The target is a GCN5-like N-acetyltransferase from Alphaproteobacteria. The binding site spans a strand near its N terminus, two helical patches and the neighboring loops. The binder is a nanobody, numbered sequentially along its chain. All structures and binding changes described here come from computation, not experiment.

Target sequence: MSISCWEQGDFDISTDPERLEKDRILANLRATYWAAKSSPENLWLSICNSRIYGVYHKSRGQVGFGRAVTDYARFAWVSDIYIEDAHKGQGLGKWLMTCILADPQLATVNRWMLATDDAHGLYRQHGFETLEPAEAAKVMQRRQPLV

Starting nanobody: QVQLVESGGGLVQPGGSLRLSCAASGSIISILYAGWYRQAPGKQRELVAHIISNGFTYYADSVKGRFTISRDNAKNTVYLQMNSLKPEDTAVYYCNEIYSVTTSSGREVYKTPDSWGQGTQVTVSS

Co-folded model of the target and the binder:
């Protein structure tokens, strides 16, 4: 897949997997409520099988991350979005979401999904909505214990 | 380096119409994303509508059916057609974009301006 790069001020967002700072990403993800119980090996495997977005500062390295589980054609599940605390409050999360949704490699994707406990307002600003009951009834999941 | 310039605002009566324009100053290849935002006095800036390069559009509930975002690719200009205007639409309107340019190495890179423009005032009063 071709690499996309977005620039704003002292920051850039890149889909280049060679720029990822693995240990930093894993540390940040294991500090989140949604990824704390996942093994580092499974977290990294999931990242390797996703379209990834690193958020970088010109002098401080990687300061954020996001990924989309996607077929590049019809479906995307947005996951593992974070900005490190030291860089929050500068609009980086909004910018990251805008870049993901505007990614040319995902231009044909027409169904975007995510799950969130506490960030509904952010995602609603990007066109995500909670499913109405009739639509929600069409979505099923199967949960298994983490390994 | 690229600056976004909003225009087309003004004073109109309730029920009236305005068309806002967002033009980029400088050379760009294309617009991948454009969003219109508004800020009323004492309120936070809010997203009104956006359009992505594939034609997908989003509208805030407060403007659905009354506002239309569109893009003229030949002019690299984005518009917001505002119909059936109401007093609560009174605000300064701003645009924001992700646009592409070519680097010196020939790669396409996407950029967003570092800061908001001056905006364009829309006032709806009887």
């Amino acid at each position: 897949m071709s690499i996309s790069c977005w620039e704003q001020g002292d920051f850039d967002i890149s889909t280049d997997p060679e720029r990822l700072e693995k240990d930093r990403i894993l540390a940040n993800l294991r500090a989140t409520y949604w990824a704390a119980k996942s093994s580092p090996e499974n977290l990294w495997l999931s990242i390797c099988n996703s379209r990834i977005y690193g958020v970088y500062h010109k002098s401080r390295g990687q300061v954020g991350f996001g990924r989309a589980v996607t077929d590049y054609a019809r479906f995307a599940w947005v996951s593992d979005i974070y900005i490190e605390d030291a860089h929050k409050g500068q609009g980086l999360g909004k910018w990251l979401m805008t870049c993901i949704l505007a990614d040319p490699q995902l231009a044909t994707v027409n169904r975007w999904m995510l799950a969130t406990d506490d960030a509904h307002g952010l995602y609603r600003q990007h066109g995500f909505e909670t499913l109405e009951p009739a639509e929600a009834a069409k979505v099923m999941q199967r949960r298994q214990p983490l390994v | 380096q690229v600056q976004l310039v909003e225009s087309g605002g003004g004073l109109v009566q309730p029920g009236g119409s305005l068309r806002l324009s967002c033009a980029a100053s400088g050379s760009i290849i294309s617009i991948l994303y454009a969003g219109w935002y508004r800020q009323a006095p004492g309120k936070q800036r809010e997203l009104v509508a956006h359009i992505i390069s594939n034609g997908f559009t989003y509208y805030a509930d407060s403007v659905k059916g009354r506002f239309t975002i569109s893009r003229d690719n030949a002019k690299n200009t984005v518009y917001l057609q505002m119909n059936s205007l109401k007093p609560e639409d009174t605000a300064v309107y701003y645009c924001n974009e992700i646009y592409s340019v070519t680097t010196s190495s020939g790669r396409e890179v996407y950029k967003t301006p570092d800061s908001w423009g001056q905006g364009t005032q829309v006032t709806v009063s009887s």

Initially, CDR3 pairs with the target strand at C5 and E7, CDR1 meets target T98 and P104, and CDR2 reaches target L101, A107, H126 and G127. Each step modifies the parent sequence, the best design up to that point.

## Step 1: L32A/Y33F/R107I

Against the parent sequence, L32A/Y33F/R107I is predicted to give a poorer binder. In CDR1, L32 rests against target P104, whereas the shorter alanine only grazes target A102. F33 retains the contact with target T98, and position 107 has no stable partner in either form. Lost nonpolar packing may contribute, although no replacement is tested alone.

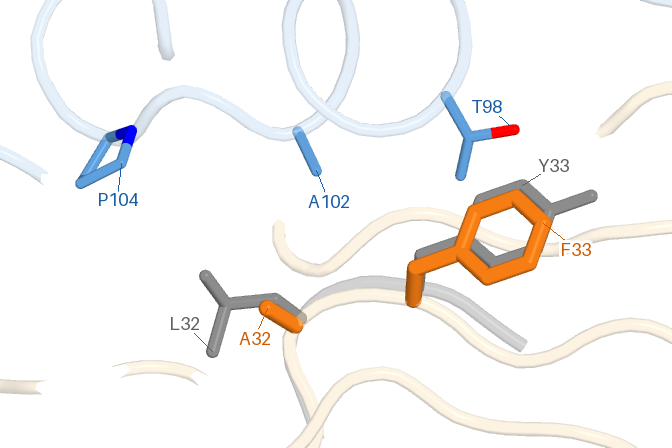
Y33F and L32A near target T98, A102 and P104, with old side chains gray, new ones orange and target residues blue. Throughout, dashed lines are the polar contacts of just the one model drawn; the description keeps to bonds found in a majority of the models.

## Step 2: P113Y

For P113Y, the predicted call is far worse. The backbone of P113 in CDR3 hydrogen-bonds to target Q8, while the tyrosine variant cannot be placed reliably. Proline's ring may hold the loop in a shape suited to this strand.

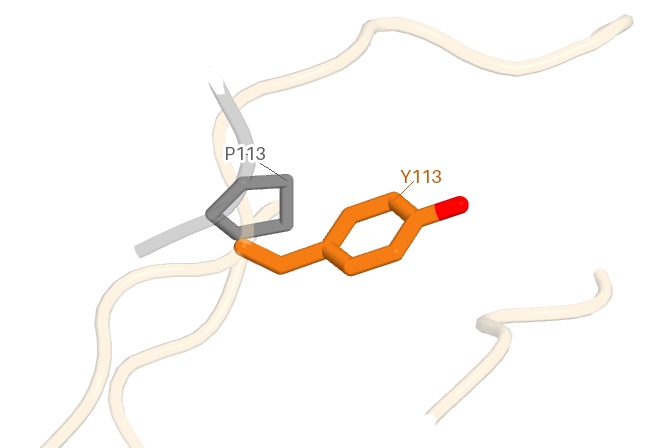
P113Y, with no target residue near enough to be drawn.

## Step 3: Y58W/R107K/Y110S

The variant Y58W/R107K/Y110S is modelled as destabilizing for binding. Y110 covers target S4, W6 and P104 and forms backbone hydrogen bonds with C5 and E7. Serine keeps only the W6 contact and the E7 bond, probably because it is too small to span this surface. W58 still meets target G127, and K107 stays free.

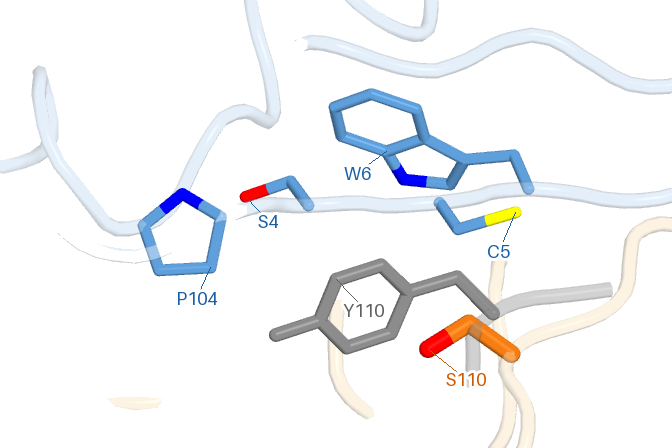
Y110S beside target S4, C5, W6 and P104.

## Step 4: I52L

Relative to the parent, I52L is expected to yield a better binder. Both isomers pack against target L101 from CDR2, so the contacts do not explain the gain. I52L is carried forward.

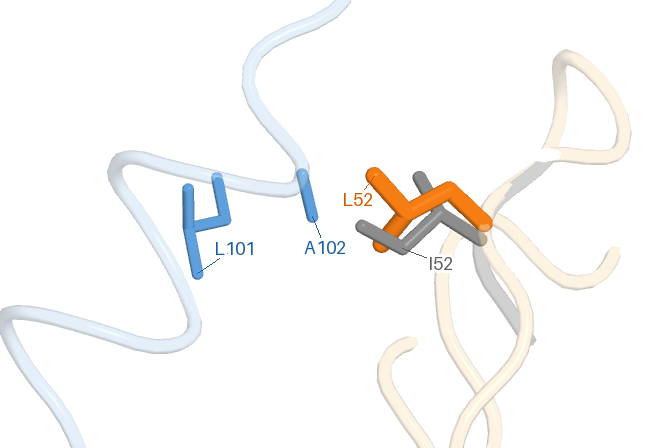
I52L beside target L101 and A102.

## Step 5: H50L/Y58H/T102R

For H50L/Y58H/T102R, the computed call is better. L50 gives up histidine's packing on target H126 and only brushes Q125. H58, like tyrosine, hydrogen-bonds to the backbone of target R124 and lies against G127. Position 102 remains unengaged, while L52 moves from target L101 to A102. No single cause is evident, and all three replacements enter the parent.

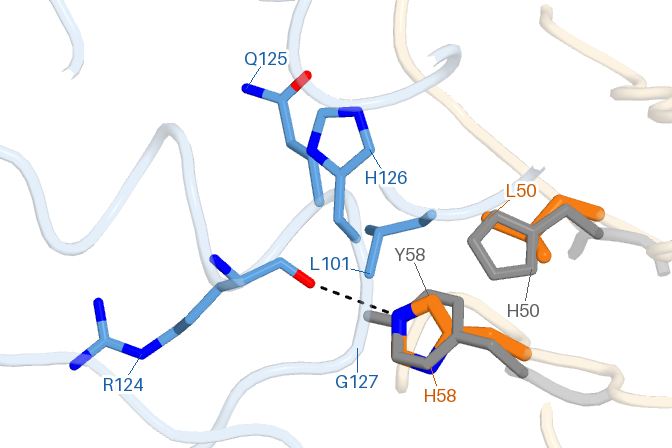
Y58H and H50L near target L101, R124, Q125, H126 and G127.

## Step 6: P113L

The predicted verdict on P113L is strongly destabilizing for binding. Proline's backbone bond to target Q8 gives way to an uncertain pose. Aliphatic and aromatic substitutes now fare alike, suggesting that the backbone constraint matters more than hydrophobicity.

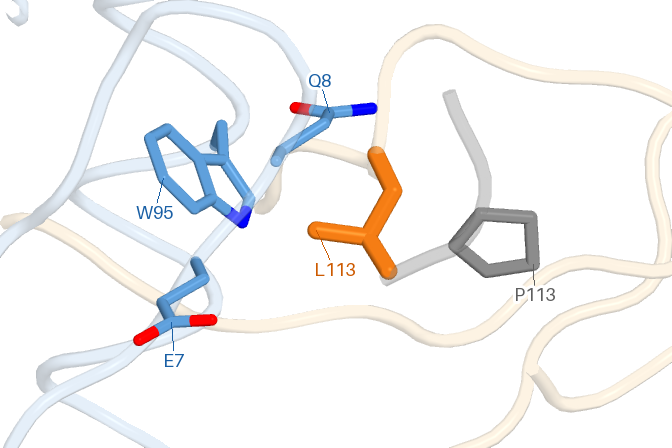
P113L, overlaid on the parent's pose, near target E7, Q8 and W95.

## Step 7: Y110V

Compared with the parent, Y110V is predicted to leave a much poorer binder. Tyrosine pairs with the target strand and packs against W6 and P104, but the valine variant has no dependable pose. Like serine, valine may lack the necessary reach.

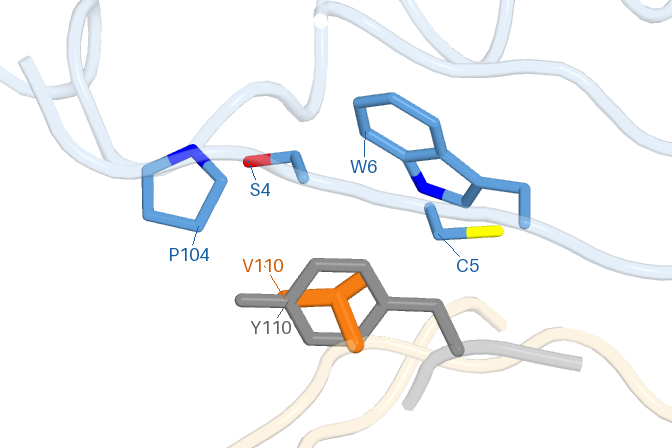
Y110V beside target S4, C5, W6 and P104.

## Step 8: L52N/I98V/Y110M

For L52N/I98V/Y110M, the modelled call is better. The pose shifts, and N52 exchanges leucine's packing on target A102 for a hydrogen bond to the backbone of target A107, a bond that N54 relinquishes. V98 leaves target W6, T98 and C99 for A102. The long, flexible M110 preserves strand pairing and covers target S4, C5, W6 and P104.

Y33 also gains target L101 and A102, while L32 loses target P104 and H58 loses its bond to target R124. The benefit cannot be assigned to one replacement, and all three are retained.

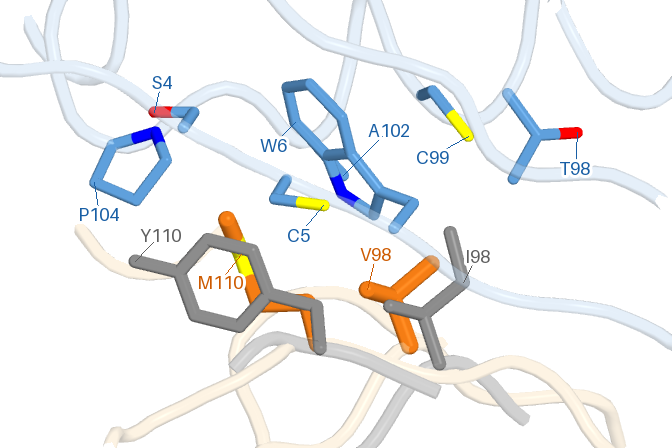
Y110M and I98V among target S4, C5, W6, T98, C99, A102 and P104.

## Step 9: L50P

The L50P variant is computed to be destabilizing for binding. Leucine lightly touches target H126 and G127, whereas proline has no lasting contact. L47 gains target H126 and H58 bonds to the backbone of target G127, yet these do not compensate. Proline may distort the strand leading into CDR2.

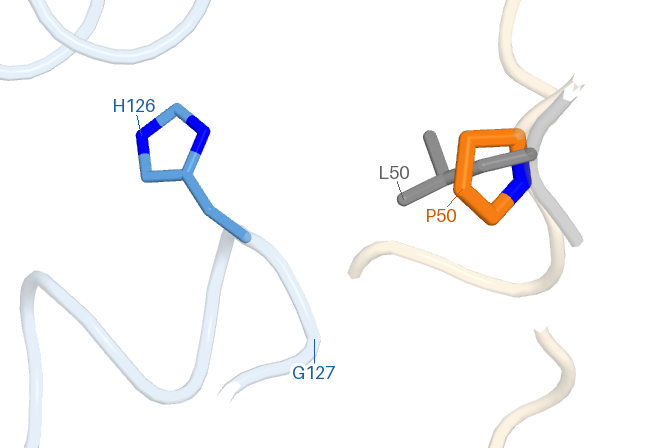
L50P near target H126 and G127.

## Step 10: F56H/H58D/V109P

Against the parent, F56H/H58D/V109P is expected to give a far poorer binder. F56 ordinarily covers target T108, V109 and N110, H58 meets target G127, and binder V109 packs on target C5 and E7. The variant's placement is unresolved. Added polarity in CDR2 or a proline beside the paired CDR3 backbone could be responsible.

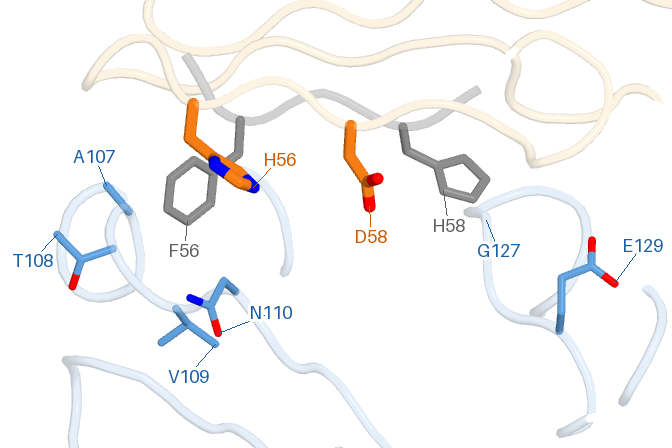
F56H and H58D near target A107, T108, V109, N110, G127 and E129.

## Step 11: N54D

For N54D, the predicted call is far worse. Both residues pack against target A107, and K111 even gains a salt bridge with target E7. The contacts do not account for the decline, but burying a negative charge against the target loop may be costly.

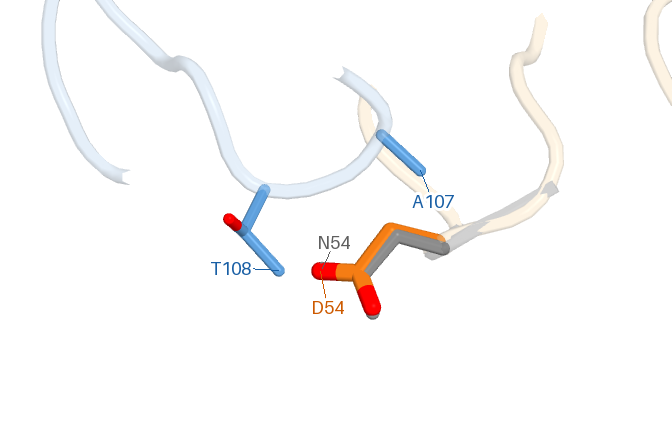
N54D beside target A107 and T108.

## Step 12: H58Y/R107E/M110Y

The modelled verdict on H58Y/R107E/M110Y is strongly destabilizing for binding. No reliable pose emerges. In this parent, R107 forms a salt bridge with target E7, which glutamate would be expected to repel. The restored tyrosines, at target G127 and along the target strand, suited the earlier pose but may fit the shifted one less well.

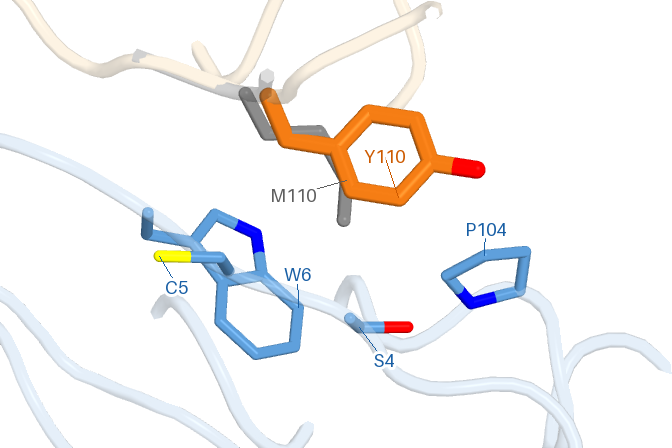
M110Y beside target S4, C5, W6 and P104.

## Step 13: V109F/M110Y/P113T

Relative to the parent, V109F/M110Y/P113T is predicted to leave a much poorer binder, with no settled pose. Two aromatic rings replace the side chains packed along the target strand. P113 now only skims target Q8, but its loss could be sufficient, given the earlier single replacements.

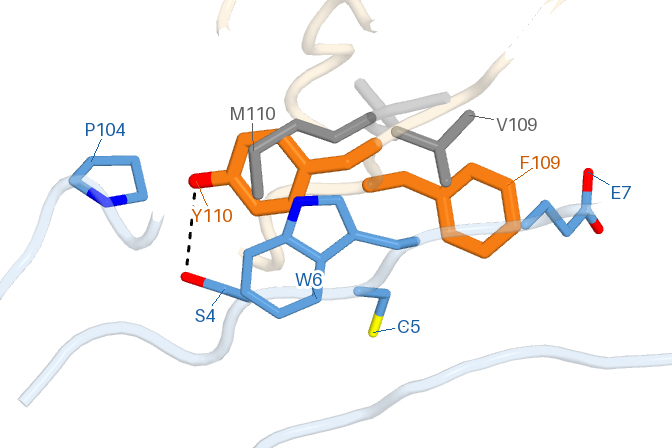
M110Y and V109F near target S4, C5, W6, E7 and P104.

## Step 14: L50D/S53N/F56I

For L50D/S53N/F56I, the computed call is far worse. D50 loses leucine's light contact with target H126 and G127, and N53 loses serine's with target P104 and A107. I56 retains target T108 but not V109 or N110, suggesting that the broad phenyl ring covers this loop better.

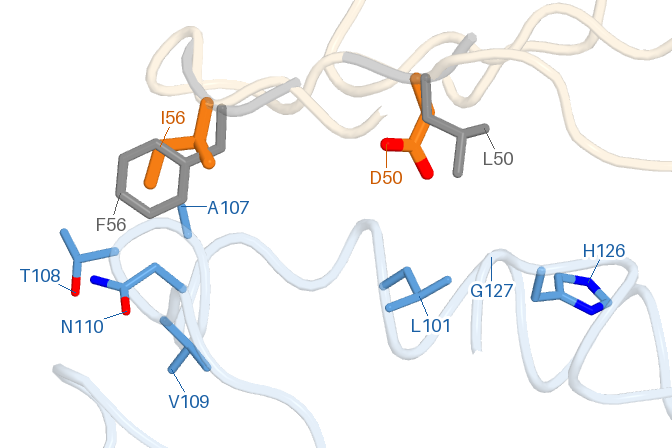
F56I and L50D near target L101, A107, T108, V109, N110, H126 and G127.

## Step 15: S53R/V98L/V109L

The S53R/V98L/V109L variant is predicted to be strongly destabilizing for binding. All three replacements add bulk: at 53 near target P104 and A107, at 98 against target A102, and at 109 against target C5 and E7. Crowding is plausible, but the pose is too uncertain to confirm it.

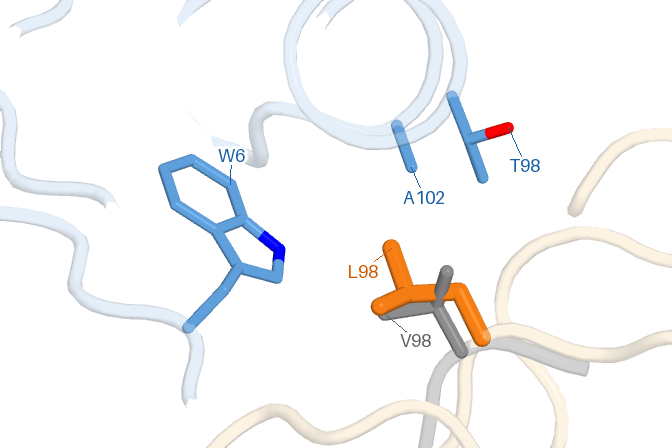
V98L near target W6, T98 and A102.

## Step 16: Y33F/N54L/R107A

Compared with the parent, Y33F/N54L/R107A is expected to give a poorer binder. F33 keeps target T98, L101 and A102, and L54 keeps target A107. However, alanine removes the salt bridge to target E7, and F56 loses target T108, V109 and N110. Either loss could contribute.

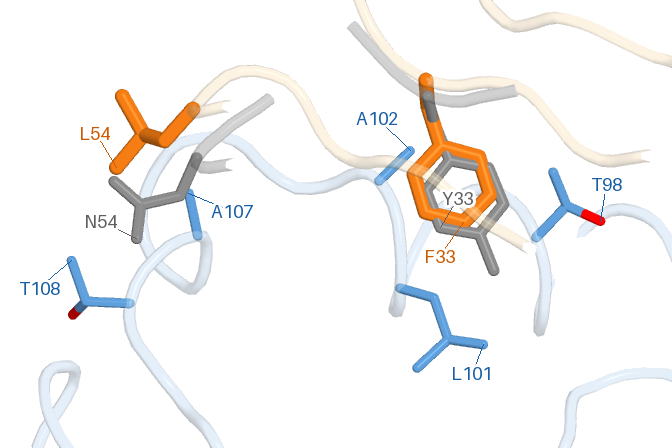
Y33F and N54L near target T98, L101, A102, A107 and T108.

## Final design and target preferences

The best design is that of step 8, carrying H50L/I52N/Y58H/I98V/T102R/Y110M. It is predicted to bind far better than the starting nanobody, with a confidently modelled interface.

Final sequence: QVQLVESGGGLVQPGGSLRLSCAASGSIISILYAGWYRQAPGKQRELVALINSNGFTHYADSVKGRFTISRDNAKNTVYLQMNSLKPEDTAVYYCNEVYSVRTSSGREVMKTPDSWGQGTQVTVSS

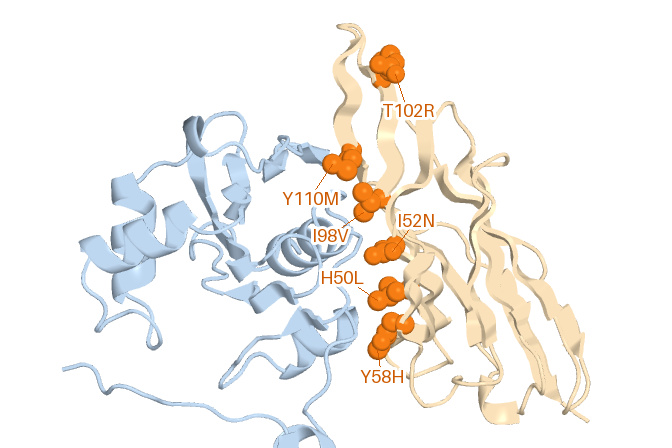
The final complex, with the target pale blue, the binder pale orange and side chains that differ from the start as orange spheres.

The predictions favor a CDR3 that pairs with target C5 and E7, with a long side chain such as M110 covering target W6 and P104, and with P113 preserved. Binder V109 packs along the same strand, and positively charged R107 complements target E7. On the central helix, aromatic Y33 and compact V98 provide the packing. In CDR2, the favored arrangement has neutral N52 and N54 at target A107, aromatic F56 over target T108 to N110, and H58 at target G127. Most of these preferences rest on combined replacements. Framework D61 remains close to the like-charged target E129, a pairing left untested.

The clearest predicted liabilities, each isolated by a single replacement, are tyrosine or leucine at 113, valine at 110, aspartate at 54 and proline at 50. Combined variants also argue, less directly, against a negative charge at 107 and added bulk at 53, 98 and 109.